The chemical problem at this site was to cover a patch of nonpolar side chains while also accommodating the acidic groups and exposed loop backbone around it. The patch belongs to a response regulator receiver protein from Desulfobacterales, and the binder was a 68-residue helical miniprotein. Nothing here was measured: the structures and the effects of all substitutions are computed predictions.

Target sequence: MQTIIVADDDTNLRTMLRQILEIENYHVIEADNGQKVIDYVNEHPVDLVITDLIMPKKEGIETINELSKLFPDLPIFAMSGACMTDSKLYLEIAKKLGVVQTFLKPFDINEMLNAVKSVL

Starting binder sequence: DEADRFIRIARGALEVNRGERDPARSEQNEQQLLYLKRRGLRALGLSPAERRRYERAMDRFEYEMLRQ

Here is the predicted structure of the unmutated complex.
């Protein structure tokens, strides 16, 4: 069973993604900040990280940069919300740091699931 | 059973959407409900009676969500 981290401080969205991914038979680890993501990946095998760009303690860009350096083969998806100024700019930065795919909220659930299947 | 689990998750999405004022978040909640309806019909192997019950529940939730 493949393991996916979903990192977002929006509890409702994070729960929605966990529920959908669990229905699709993935094991889901939830995180509400980037430091929890880093801590978990250092201790456990992970097959995909889906992270929001704005989170408390450690922001998504910092998390992506660190993961890309420490785990260059770990695929990463980035999300950004409509309430974020320059959301498209931040997603372009995430792409330059090597994320596999980016999503602007609200995103198409089927598009997200197809992307997950393509990297796993 | 899994149909009841999908129905509970869909009811949760409806409750999360109650009072939601952000159109983007409301659209995301609606997508979850539609995903659950389609996924359940496609994948759960429901008997005809189970399928009718499931569709009635999901249609009710969809109607209620649109009224919010």
């Amino acid at each position: 069973m493949q393991t996916i981290i979903v990192a977002d401080d929006d509890t409702n969205l994070r729960t929605m993604l966990r529920q959908i991914l669990e229905i699709e038979n993935y094991h889901v680890i939830e995180a509400d900040n980037g430091q929890k993501v880093i801590d978990y990946v250092n201790e456990h095998p992970v097959d995909l990280v889906i992270t929001d760009l704005i989170m408390p303690k450690k922001e998504g860009i910092e998390t992506i940069n660190e993961l890309s350096k420490l785990f260059p083969d770990l695929p990463i998806f980035a999300m950004s919300g409509a309430c974020m100024t320059d959301s498209k700019l931040y997603l372009e930065i995430a792409k330059k740091l090597g994320v596999v795919q980016t999503f602007l909220k609200p995103f198409d659930i089927n598009e997200m699931l197809n992307a997950v299947k393509s990297v796993l | 059973d899994e149909a009841d689990r999908f129905i509970r998750i869909a009811r949760g999405a409806l409750e999360v959407n109650r009072g939601e004022r952000d159109p983007a978040r409301s659209e995301q909640n609606e997508q979850q409900l539609l995903y659950l309806k389609r996924r359940g019909l496609r994948a759960l192997g429901l008997s005809p009676a189970e399928r009718r019950r499931y569709e009635r529940a999901m249609d009710r939730f969809e109607y209620e969500m649109l009224r919010q």

The binder's second helix made most of the initial contacts, reaching from the target's Asp10 and Pro106 across Met16, Ile20 and Ile109 to Glu24. Its first helix touched the target at Asn12, Gln19 and Ile23. Each round applied one substitution to the running best, initially the starting design, and compared the two.

## Round 1: Q31F

Q31F was predicted to impair binding severely. The binder's Gln31, on the second helix, had hydrogen-bonded to the backbone of the target's Phe107 and Ile109 while resting against Ile109. Phenylalanine offers nonpolar surface but cannot make those bonds, which may explain why no reliable bound arrangement emerged. The starting design was kept.

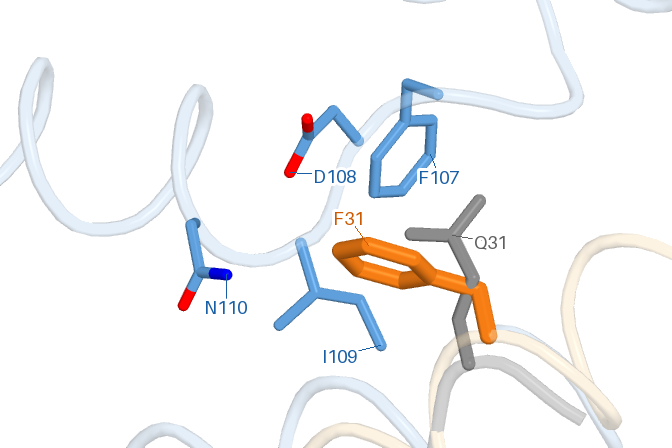
Q31F overlaid on the earlier pose near target Phe107, Asp108 and Ile109, with the old side chain gray, the new one orange and target residues blue. The close-ups each come from a single predicted structure, whose polar contacts are dashed; the text counts only contacts that most of the models share.

## Round 2: R25M

With R25M, the design ranked far lower and was set aside. Arg25, on the binder's second helix, had formed a salt bridge with the target's loop residue Asp10. Methionine is long and flexible but uncharged, and the variant could not be placed with confidence, suggesting that the charge pair helped locate the helix.

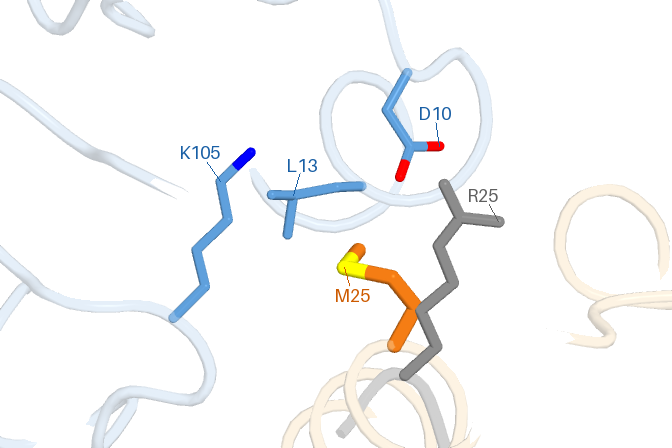
R25M beside target Asp10, Leu13 and Lys105.

## Round 3: R5Y

The predicted effect of R5Y was strongly negative. Arg5, on the binder's first helix, had only grazed the target's Glu22 and Ile23, yet the tyrosine variant had no dependable binding geometry. Losing a positive charge near Glu22 may have mattered, but such faint contacts do not explain so large an effect. Arginine stayed.

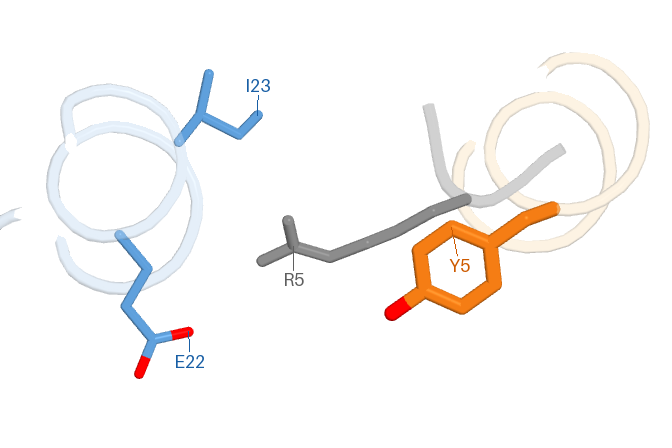
R5Y superimposed on the earlier pose, with target Glu22 and Ile23.

## Round 4: Y35F

Y35F was predicted to destabilize the complex greatly and was rejected. The binder's Tyr35, on the second helix, had lain against the target's Ile20, Ile23, Ile109 and Leu113 and hydrogen-bonded to Glu24. Phenylalanine kept the ring and removed only the hydroxyl, yet the binder's placement became uncertain. Nonpolar bulk alone was apparently insufficient.

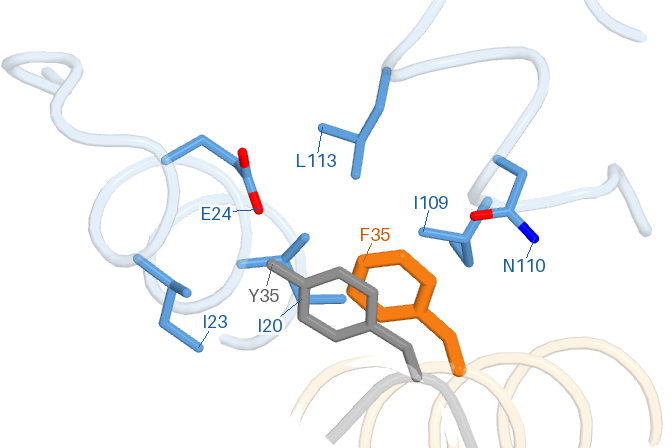
Y35F among target Ile20, Ile23, Glu24, Ile109 and Leu113.

## Round 5: E30A

E30A ranked higher and became the running best. Neither glutamate nor alanine at this position on the binder's second helix touched the target consistently, and the binder's Arg39 even lost its packing against the target's Ile23. The contacts therefore do not explain the gain. Alanine's preference for helices, or less negative charge near an acidic target, might have contributed.

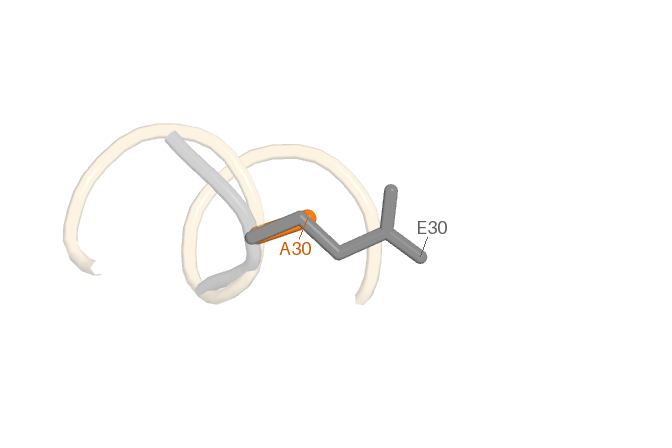
E30A, with no target residue close enough to be drawn.

## Round 6: Y35K

The Y35K variant ranked far below the running best, which was retained. Lysine could in principle pair with the target's Glu24, but its slender chain is a poor replacement for a ring lying against three isoleucines and a leucine. No trustworthy complex was obtained, consistent with a need for more than a polar tip.

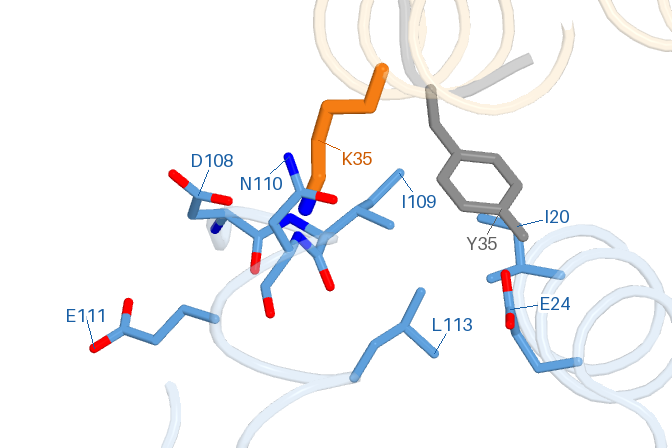
Y35K laid onto the earlier pose, near target Ile20, Glu24, Ile109 and Leu113.

## Round 7: Q31F

Q31F, now made alongside the binder's Ala30, was again predicted to impair binding heavily. The glutamine's bonds to the backbone of target Phe107 and Ile109 were once more removed, and the binding geometry was again unresolved. The neighboring alanine evidently did not compensate, and Gln31 remained.

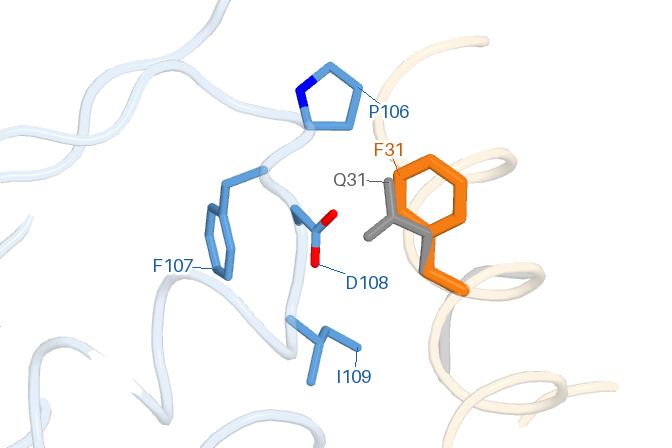
Q31F overlaid on the earlier pose, with target Pro106, Phe107, Asp108 and Ile109.

## Round 8: R39N

R39N had a large negative predicted effect and was discarded. Arg39, farther along the binder's second helix, had made a salt bridge with the target's Glu24. Asparagine is neutral and much shorter, so it probably could not replace that link, and the variant found no convincing position on the target.

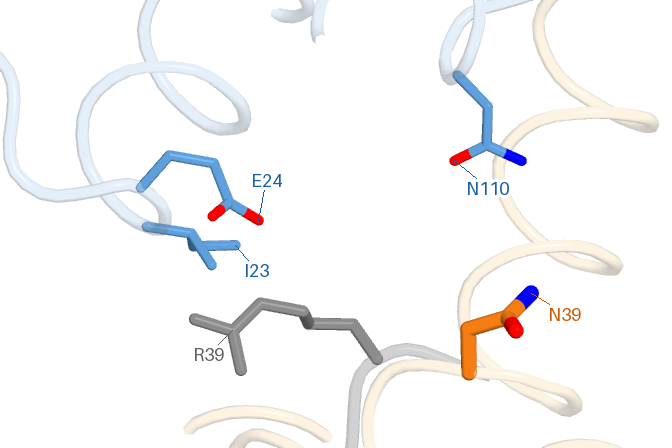
R39N superimposed on the earlier pose, beside target Ile23, Glu24 and Asn110.

## Round 9: A24G

A24G was predicted to stabilize the complex, and it joined E30A in the running best. The binder's Ala24, early in the second helix, had pressed against the target's Pro106, whereas glycine only brushed it. Removing the methyl group may have let the helix settle more comfortably by the loop, although the reduced contact does not itself account for the improvement.

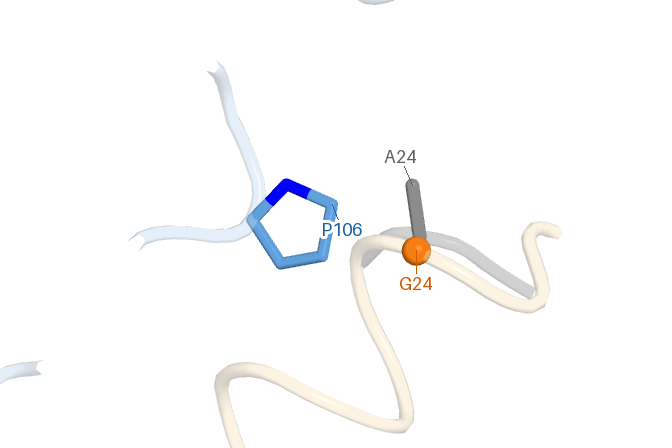
A24G next to target Pro106.

## Round 10: Q31E

Q31E ranked much lower and was not adopted. Glutamate preserved the binder's packing against the target's Ile109, but it lost the backbone hydrogen bonds and brought a negative charge close to the target's Asp108. Repulsion probably added to the cost. Both glutamate and phenylalanine lack glutamine's amide, which can donate as well as accept hydrogen bonds, and this seemed the common cause.

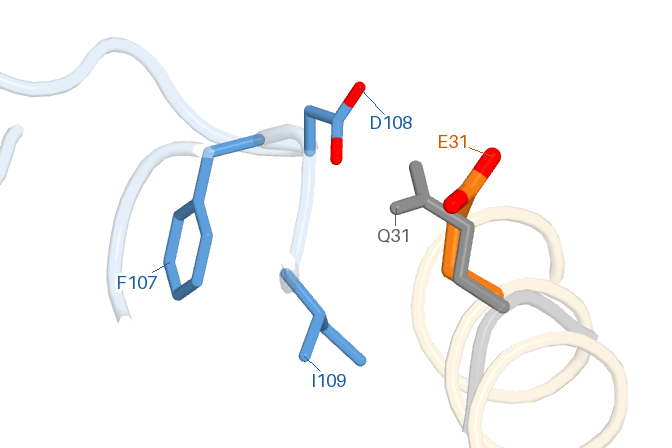
Q31E beside target Phe107, Asp108 and Ile109.

## Round 11: V16A

Predicted binding was essentially unchanged by V16A. Val16, on the binder's first helix, had rested on the target's Asn12, which the smaller alanine scarcely reached. This contact between a nonpolar and a polar side chain apparently contributed little. With nothing gained, valine was retained.

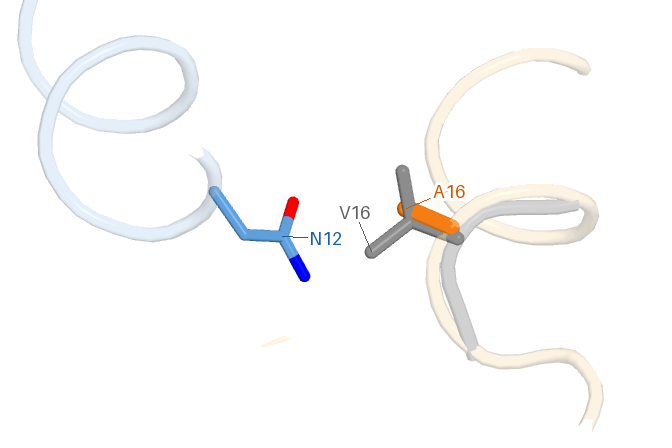
V16A near target Asn12.

## Round 12: I9V

I9V was predicted to destabilize the complex markedly. Both isoleucine and valine at this position on the binder's first helix packed against the target's Gln19, so the contacts leave the loss unexplained. The missing carbon might have loosened packing there or within the binder itself. Ile9 was kept.

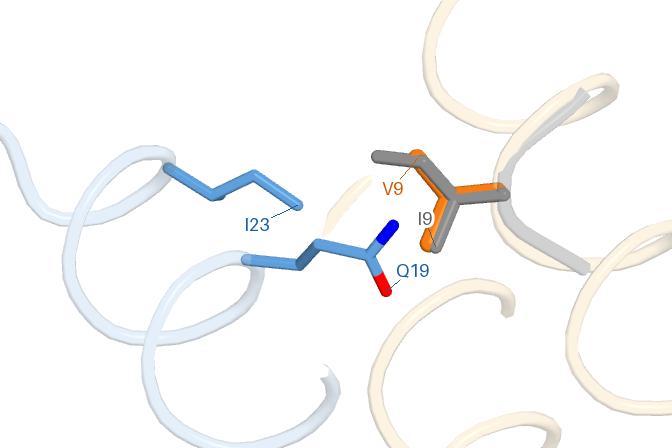
I9V with target Gln19 and Ile23.

## Round 13: Q32F

Q32F was predicted to improve binding and was carried into the running best. Gln32, on the binder's second helix, had touched the target's Met16 and hydrogen-bonded to Gln19. Phenylalanine gave up that bond but packed against Met16, Gln19 and Ile20. Covering more of this largely nonpolar surface plausibly outweighed the lost polar interaction. The same exchange had been costly at binder position 31, where glutamine bonded to target backbone.

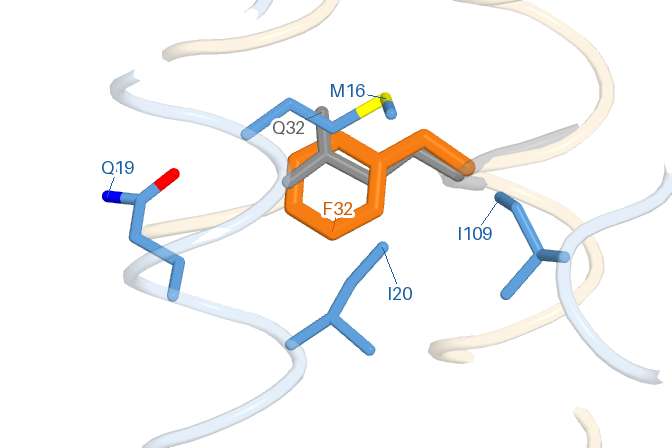
Q32F among target Met16, Gln19, Ile20 and Ile109.

## Round 14: E27A

E27A ranked about level with the running best, which stayed in place. Alanine preserved the contact that the binder's Glu27, on the second helix, had made with the target's Pro106. That packing seemed to need only the part of the side chain nearest the backbone.

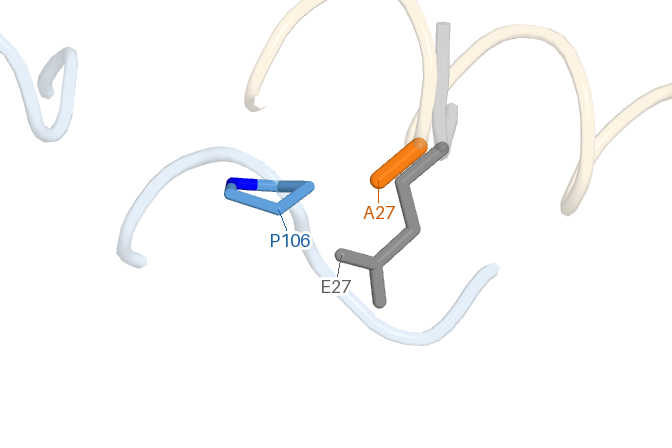
E27A against target Pro106.

## Round 15: Y35D

For Y35D, the predicted effect was sharply negative, and tyrosine was retained. Aspartate removed the binder's ring from the target's nonpolar cluster and put an acid where a hydrogen-bond donor had served the target's Glu24. Either change could have contributed to the lack of a well-defined complex.

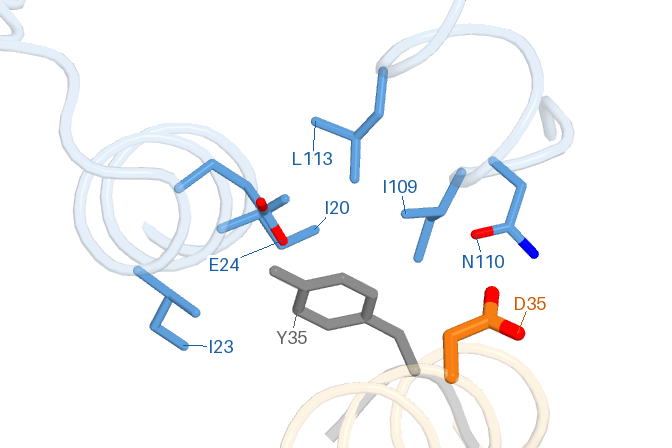
Y35D laid onto the earlier pose, with target Ile20, Ile23, Glu24, Ile109 and Leu113.

## Round 16: Y35N

Y35N ranked far lower and was dropped. Asparagine avoids aspartate's charge and can donate hydrogen bonds, but is probably too short to cover the target's nonpolar cluster and reach Glu24. Its bound geometry was also uncertain. Taken together, the replacements suggested that binder position 35 needed both the ring and the hydroxyl of tyrosine.

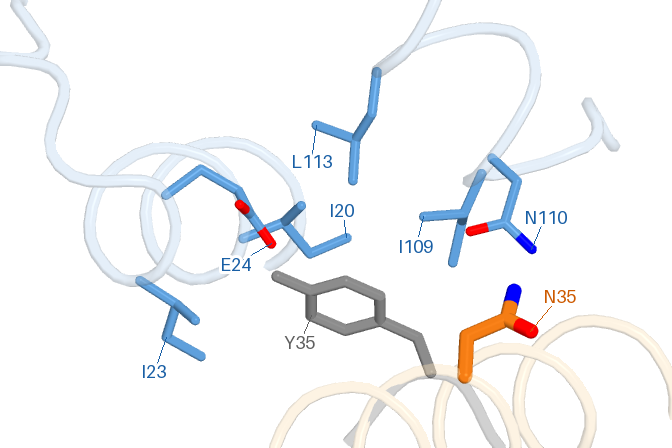
Y35N overlaid on the earlier pose, near target Ile20, Ile23, Glu24, Ile109 and Leu113.

## What the target asks of a binder

The best design overall combined A24G, E30A and Q32F. It ranked far higher than the starting design, and its interface was predicted with confidence.

Final binder sequence: DEADRFIRIARGALEVNRGERDPGRSEQNAQFLLYLKRRGLRALGLSPAERRRYERAMDRFEYEMLRQ

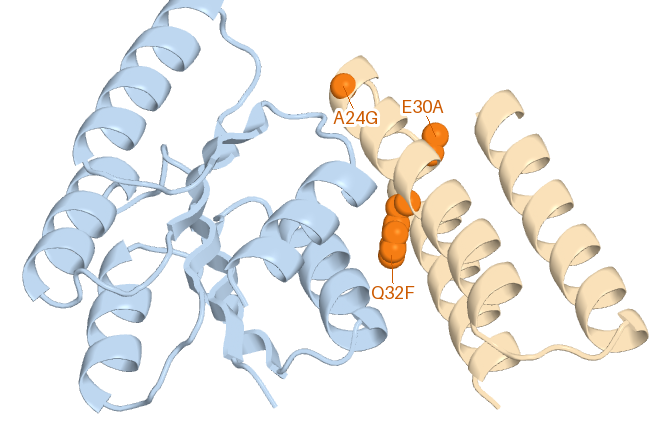
The final complex, with the target pale blue, the binder pale orange and the side chains that differ from the start as orange spheres.

The predictions favored a helix that covered the nonpolar center while keeping specific polar links around it. On the binder, this meant phenylalanine at position 32 over target Met16 and Ile20, and tyrosine at 35 spanning the isoleucine-rich cluster and bonding to target Glu24. It also meant glutamine at 31 for the target's loop backbone, and arginines at 25 and 39 for target Asp10 and Glu24. The binder's Gln28 and Phe6 remained in the interface, although neither was tested.

Away from the center, the predictions preferred glycine at binder position 24 and alanine at 30, and tolerated alanine at 16 or 27. They argued against removing either salt bridge, placing an acid near target Asp108, or giving up the binder's Gln31 amide or Tyr35 hydroxyl. They also favored keeping the binder's Arg5 and Ile9, whose modest contacts understated the predicted cost of replacing them.